Student: The target is the RNA signal recognition particle from Pseudomonadota, possibly just one domain.

Target sequence: MAYIDIFVAPVPSANREQYKKHCEIAAKLFKEYGAQDVVQCWGDDVPEGKVTSFPMAVKLKEGETVSSGWLIWPDKATRDAGMGKMMEDPRMQPDVNPMGFDGQRMIFGGFKNILES

Starting antibody Fv, numbered sequentially along each chain: VH: QVQLVESGGGVVRPGRSLRLSCAASGFTFSFSSMNWVRQAPGKGLEWVAYIFSPTGTTYYRDSVKGRFTISRDDSKNTLYLQMNSLRTEDTAVYYCARNVYKKSKSGLWLSAMAVWGLGTTVTVSS VL: DIVMTQSPLSLSVTPGEPASISCRSSQSLDYLSWVTRLDWYLQKPGHSPQLLIYLASNRDSGVPDRFSGSGSGTEYTLKISRVEAEDVGVYYCMQSYIFPYTFGQGTKLEIK

Folding the sequences together gives this model.
Amino acid sequence: MAYIDIFVAPVPSANREQYKKHCEIAAKLFKEYGAQDVVQCWGDDVPEGKVTSFPMAVKLKEGETVSSGWLIWPDKATRDAGMGKMMEDPRMQPDVNPMGFDGQRMIFGGFKNILES
Amino acid sequence: QVQLVESGGGVVRPGRSLRLSCAASGFTFSFSSMNWVRQAPGKGLEWVAYIFSPTGTTYYRDSVKGRFTISRDDSKNTLYLQMNSLRTEDTAVYYCARNVYKKSKSGLWLSAMAVWGLGTTVTVSS
Amino acid sequence: DIVMTQSPLSLSVTPGEPASISCRSSQSLDYLSWVTRLDWYLQKPGHSPQLLIYLASNRDSGVPDRFSGSGSGTEYTLKISRVEAEDVGVYYCMQSYIFPYTFGQGTKLEIK
Repeated sequence: MAYIDIFVAPVPSANREQYKKHCEIAAKLFKEYGAQDVVQCWGDDVPEGKVTSFPMAVKLKEGETVSSGWLIWPDKATRDAGMGKMMEDPRMQPDVNPMGFDGQRMIFGGFKNILES
Repeated sequence: QVQLVESGGGVVRPGRSLRLSCAASGFTFSFSSMNWVRQAPGKGLEWVAYIFSPTGTTYYRDSVKGRFTISRDDSKNTLYLQMNSLRTEDTAVYYCARNVYKKSKSGLWLSAMAVWGLGTTVTVSS
Repeated sequence: DIVMTQSPLSLSVTPGEPASISCRSSQSLDYLSWVTRLDWYLQKPGHSPQLLIYLASNRDSGVPDRFSGSGSGTEYTLKISRVEAEDVGVYYCMQSYIFPYTFGQGTKLEIK
């Protein structure tokens, strides 16, 4: 069964190109470490919400856009090893591959696939 | 049991070379990123060099760049530090240290230097 | 380079009493909200360094629960709730946020 990581981040709208460059490097590395798919998205039609929403979840500030994405892994063991290598990889060091956003407001989680259609 | 044993230290004059070895046992050496850390007499710890597994990408502190080379031979389970153009300020005990993946409170596996060798002493003096 | 500053540089503690060691970094070590690149090491007299705390607050395997780490941003603390004779040595914080990795100056803990 596939294993999915989903993440949401608040990105300064002016930093879209820097963020895209960061994501391109990260995507290559994720695939190198066994991810099957890496998708990055830029917020287009994201509701503000009343009780909760993507903007609320990441404490979105004026001048920021919600970004989201996911990683598809063949299984949890591959995901755990790949994420470990990803976090250790010198090509992901903040001074080598700057994020362009406040990583402290990024949220993510790992999800088991319970339905495919 | 997991072990790291350094060797190759000694007393040399400035400008000479030494090669340190770190023999590893009790784990899959090829999966582990490795470090050299040194400690001058009576001083604190100082990180020297790092080699990333699996790519072999290396990093060095500025004071040793161009003079020291970290390398590994996975078939021999051995980490090396080639030290050229030695200076008196390179005098120290040299430790090898293994990055070990640890599960954090967040549930992700993240690395830290959890296994250290016994150290080998390098003295550079005239 | 990230400068790591420890205080105090030495302390003497009566056995059974608490101890606290501070570590300050010249920039934030928070990579993500749940990833902070700060580790603590102990070097007992005559021994190699040993990992105590990784990622600011996680005790390494075999480390007694009287040791705890906390902090974020640029300020970190190692606490020992009741100091024992075996805790004597030099304590180092280290950042692994960016290369080069850097240690604090060390804090020497002695028993009164």

Tutor: Every structure and effect we discuss is a computed prediction, not a measurement.

Student: Would you expect heavy Phe52→Tyr to help the binder engage the target?

Tutor: No, it is predicted to hinder engagement. In CDR-H2, Phe52 rests against target Lys85, Glu88, Asp89 and Pro90. Tyrosine adds hydrogen bonds to target Tyr33, Asp89 and the Lys85 backbone, but heavy Phe31, Ser53 and Tyr101 all lose theirs to Lys85, apparently a poor trade.

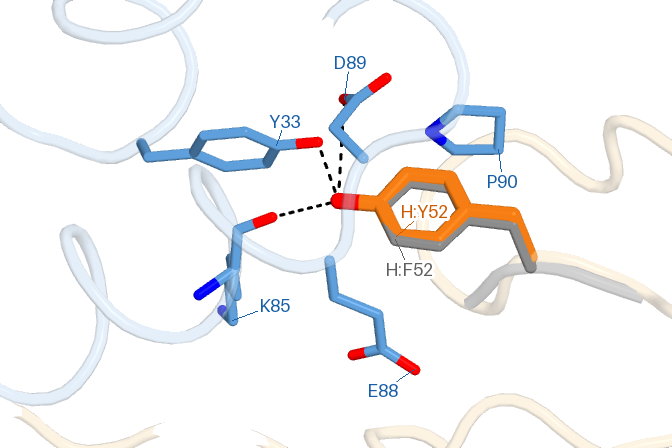
Heavy Phe52→Tyr, old side chain gray and new orange, with target Tyr33, Lys85, Glu88, Asp89 and Pro90 in blue. These views use one predicted model apiece and draw its polar contacts as dashes; a bond that most other predictions lack is treated as absent in the text.

Student: Does the heavy Phe52→Arg variant bind more tightly than the baseline?

Tutor: No, predicted binding is far weaker. The binder has no reliable placement, so contacts can't be compared. A flexible, charged side chain probably cannot replace the ring's packing.

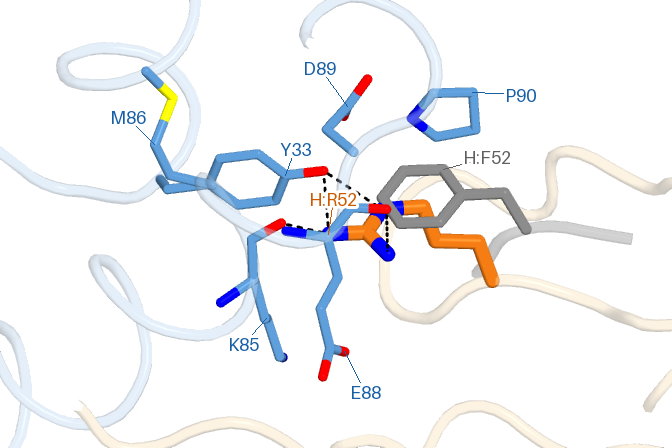
Heavy Phe52→Arg, with target Tyr33, Lys85, Glu88, Asp89 and Pro90.

Student: Is it a worse binder after heavy Ser33→Lys and Tyr50→Trp together?

Tutor: Yes, it is predicted to bind worse. Ser33 in CDR-H1 and Tyr50 in CDR-H2 both hydrogen-bond to target Glu88. Lysine forms a salt bridge with that glutamate, while tryptophan lies against target Pro90 instead. Contacts with target Lys85 are lost, suggesting that the larger pair disturbs the fit.

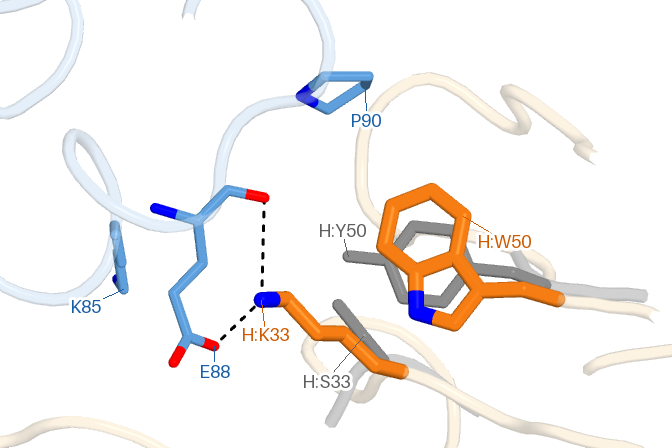
Heavy Ser33→Lys and Tyr50→Trp, with target Lys85, Glu88 and Pro90.

Student: Should heavy Trp109→Leu go into affinity maturation?

Tutor: Yes, it boosts predicted binding and joins the baseline. Both side chains at this CDR-H3 position lean on target Asp80, so the contacts don't explain the gain. Perhaps the smaller leucine fits more easily.

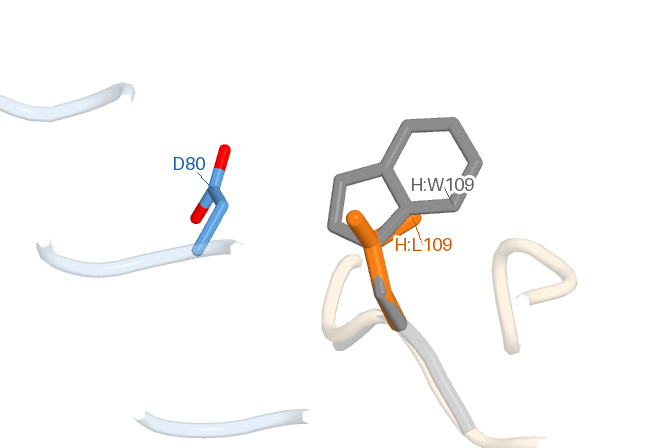
Heavy Trp109→Leu, with target Asp80.

Student: What does heavy Tyr101→Pro do to affinity?

Tutor: Nothing meaningful; predicted affinity holds steady, and tyrosine stays. From CDR-H3 it touches target Gly84 and hydrogen-bonds to Lys85 and Glu88, whereas proline makes no lasting contact. Those interactions may be dispensable, or proline's rigidity may compensate.

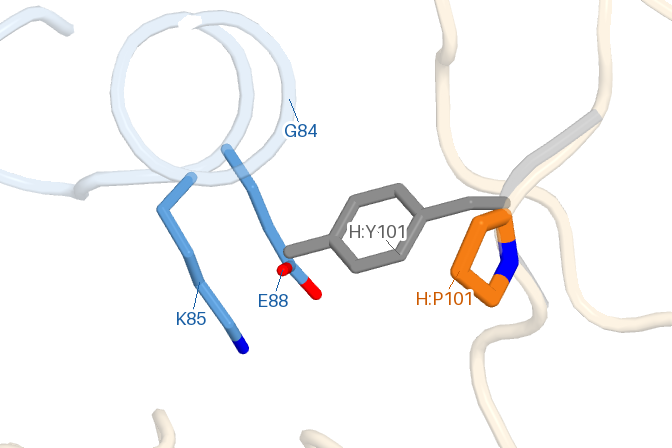
Heavy Tyr101→Pro, with target Gly84, Lys85 and Glu88.

Student: Assume heavy Leu109→Tyr is introduced. Is binding predicted to drop?

Tutor: No, it is predicted to stay level, so leucine remains. Tyrosine also sits against target Asp80. Since this ring is tolerated, tryptophan's drawback may be its bulk rather than its aromatic character.

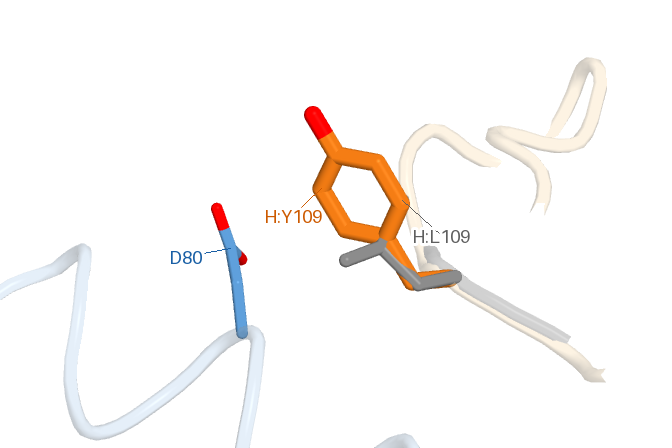
Heavy Leu109→Tyr, with target Asp80.

Student: Would you expect heavy Ser33→Lys with Thr55→Tyr to help?

Tutor: No, the pair is expected to hinder engagement severely. Lysine replaces serine's hydrogen bond to target Glu88 with a salt bridge. In CDR-H2, Thr55 only grazes target Arg91, while tyrosine lies against it and hydrogen-bonds to target Glu32. However, heavy Phe52 loses contact with target Lys85 and Glu88, which may outweigh those additions.

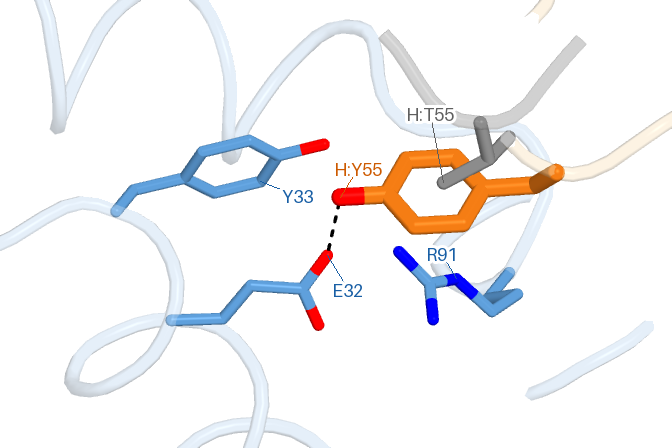
Heavy Thr55→Tyr, with target Glu32, Tyr33 and Arg91.

Student: Does heavy Thr55→Tyr alone give tighter binding than the baseline?

Tutor: No, modelled binding is essentially unchanged, and threonine stays. Tyrosine again bonds to target Glu32 and touches target Tyr33, while heavy Phe52 and Pro54 lose some packing. This points to heavy Lys33, alone or in combination, as the previous trial's problem.

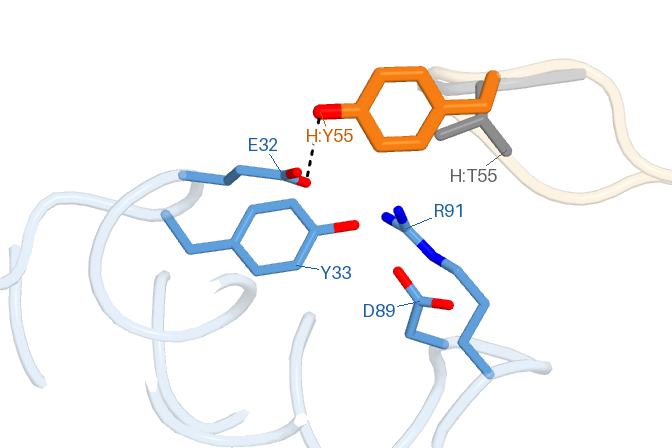
Heavy Thr55→Tyr, with target Glu32, Tyr33, Asp89 and Arg91.

Student: Is the binder worse after heavy Phe31→Val plus Phe52→Arg?

Tutor: Yes, it is predicted to bind far worse. In the baseline, Phe31 in CDR-H1 hydrogen-bonds through its backbone to target Lys85, and Phe52 packs nearby. The variant cannot be placed with confidence. Arg52 has that effect without the valine, making it the likely cause.

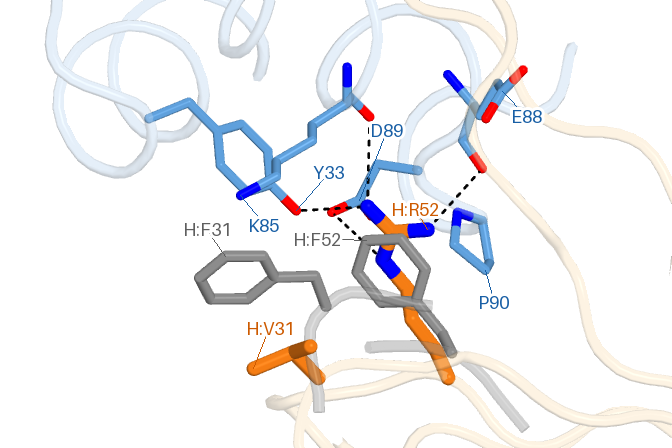
Heavy Phe31→Val and Phe52→Arg, with target Tyr33, Lys85, Glu88, Asp89 and Pro90.

Student: Is heavy Phe31→Tyr worth including in affinity maturation?

Tutor: It's optional; predicted binding seems unaffected, and the baseline stands. The bond to target Lys85 persists, plausibly because it doesn't use the residue's side chain. Heavy Ser111 gains contact with target Glu88, without evident benefit.

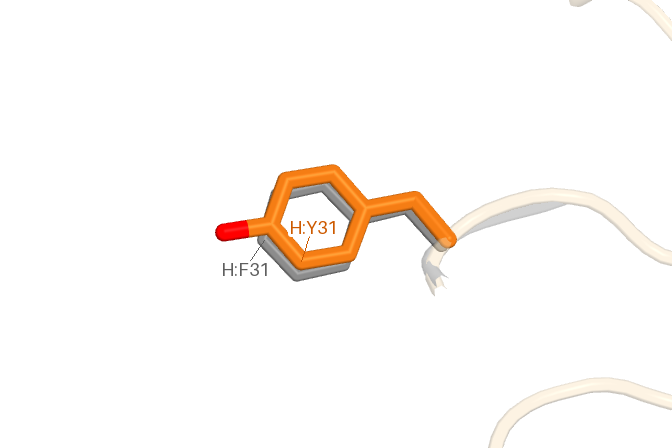
Heavy Phe31→Tyr, with no target residue near enough to draw.

Student: What does light Trp34→Phe do to affinity?

Tutor: Computed affinity holds steady, so tryptophan stays. In CDR-L1 it covers target Met106 and Phe108. Phenylalanine keeps only Phe108, and light Leu32 loses a backbone hydrogen bond to target Gln104. A smaller ring seems sufficient for this hydrophobic patch.

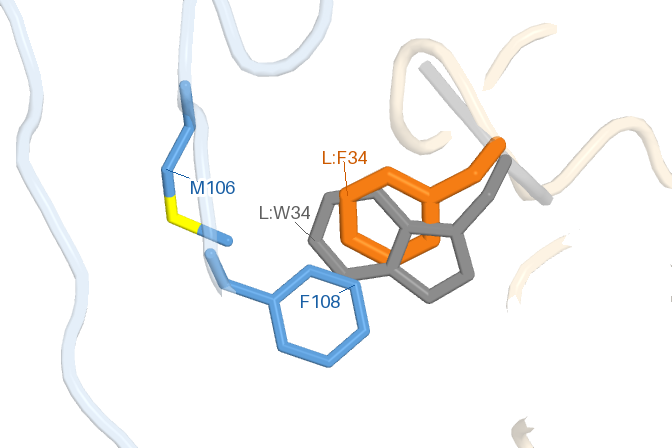
Light Trp34→Phe, with target Met106 and Phe108.

Student: Suppose light Tyr97→Trp is introduced. Is binding predicted to drop?

Tutor: Yes, it is predicted to drop. Either ring in CDR-L3 meets target Pro94, and tryptophan adds a backbone hydrogen bond to target Gln93. But the heavy chain loses contacts with target Lys85 and Glu88, so the larger ring may shift how the whole binder sits.

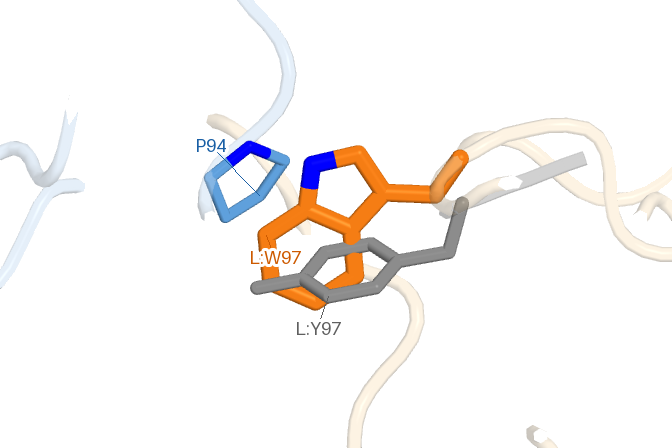
Light Tyr97→Trp, with target Pro94.

Student: Would you expect heavy Phe31→Asp with Ala112→Gln to help?

Tutor: Yes, they are predicted to help, and both swaps enter the baseline. Asp31 keeps the backbone bond to target Lys85, while position 112 in CDR-H3 makes no stable target contact before or after. Heavy Ser111 gains packing, but heavy Phe52, Pro54 and Tyr101 lose some. Aspartate's charge may suit the lysine, though the contacts offer no clear explanation and neither swap can be credited alone.

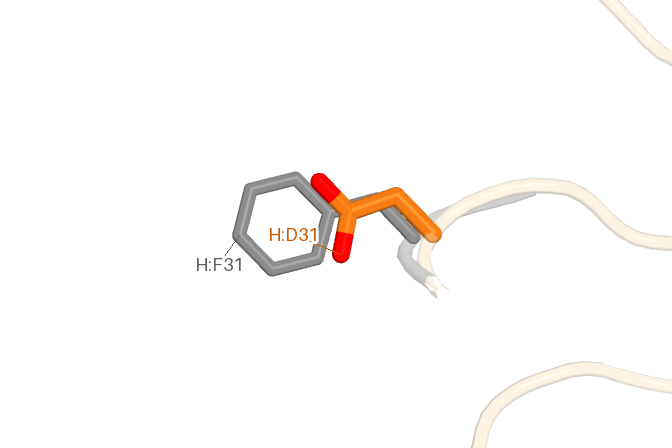
Heavy Phe31→Asp, with no target residue near enough to draw.

Student: Does the heavy Ser53→Tyr variant bind more tightly than this baseline?

Tutor: No, predicted binding is essentially unchanged, so serine remains. This CDR-H2 position hydrogen-bonds to target Lys85 through its backbone either way, and laying a ring against the lysine apparently adds little.

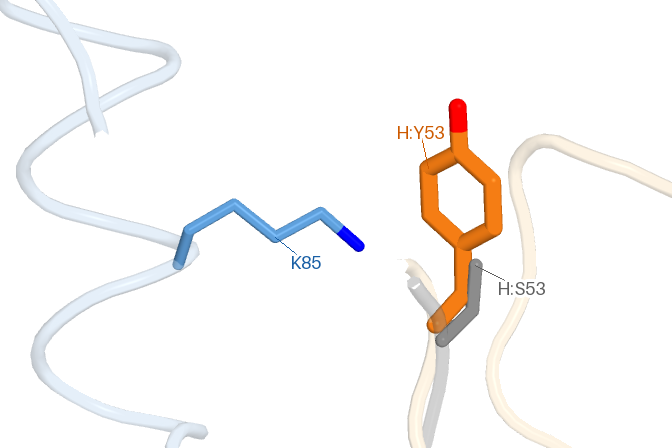
Heavy Ser53→Tyr, with target Lys85.

Student: Is the binder worse after light Arg37→Trp?

Tutor: No, it is predicted to bind better, and the swap is kept. Arg37 in CDR-L1 hydrogen-bonds to the backbone of target Met87. Tryptophan only brushes that residue, but light Leu32 gains contact with target Met99. The benefit may be indirect, with the ring settling the loop against this hydrophobic surface.

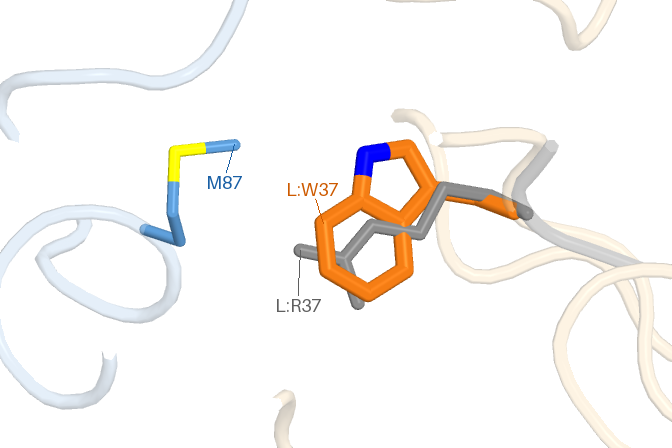
Light Arg37→Trp, with target Met87.

Student: Which design ranks highest overall?

Tutor: The one carrying heavy Phe31→Asp, Trp109→Leu and Ala112→Gln with light Arg37→Trp. It ranks far above the start, and its interface is predicted with confidence.

Its sequence: VH: QVQLVESGGGVVRPGRSLRLSCAASGFTFSDSSMNWVRQAPGKGLEWVAYIFSPTGTTYYRDSVKGRFTISRDDSKNTLYLQMNSLRTEDTAVYYCARNVYKKSKSGLLLSQMAVWGLGTTVTVSS VL: DIVMTQSPLSLSVTPGEPASISCRSSQSLDYLSWVTWLDWYLQKPGHSPQLLIYLASNRDSGVPDRFSGSGSGTEYTLKISRVEAEDVGVYYCMQSYIFPYTFGQGTKLEIK

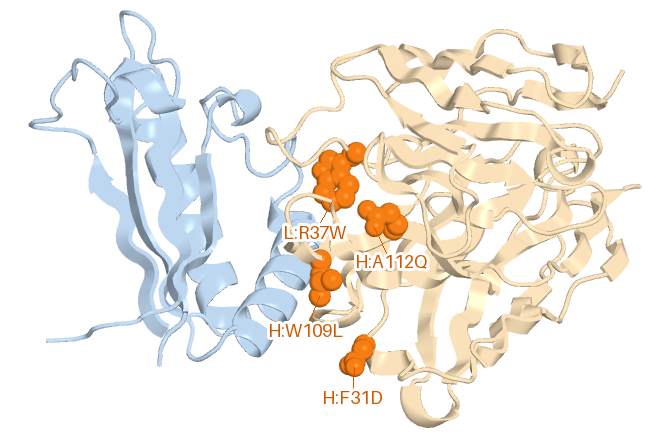
The final complex, target pale blue and binder pale orange, with side chains that differ from the start as orange spheres.

Student: So what does this target want from a binder?

Tutor: The predictions favor neutral hydrogen-bond donors around target Glu88, including heavy Ser33, Tyr50, Asn99 and Ser111. Beside them, phenylalanine at heavy 52 covers target Glu88 through Pro90, and the backbone of heavy 31 holds target Lys85.

They also favor hydrophobic and aromatic side chains elsewhere. Heavy Leu108 and Leu110, with light Tyr31, Leu32 and Trp34, cover the target's methionines and Phe108, while light Tyr97 and Ile98 meet target Pro94. Leucine or tyrosine suits heavy 109, tryptophan suits light 37, and heavy Asp31 and Gln112 are favored as a pair.

They argue against arginine or tyrosine at heavy 52, tryptophan at heavy 109 or light 97, and probably lysine at heavy 33. Added hydrogen bonds and salt bridges tend not to improve predicted binding when they come at the cost of the fit around target Lys85 and Glu88.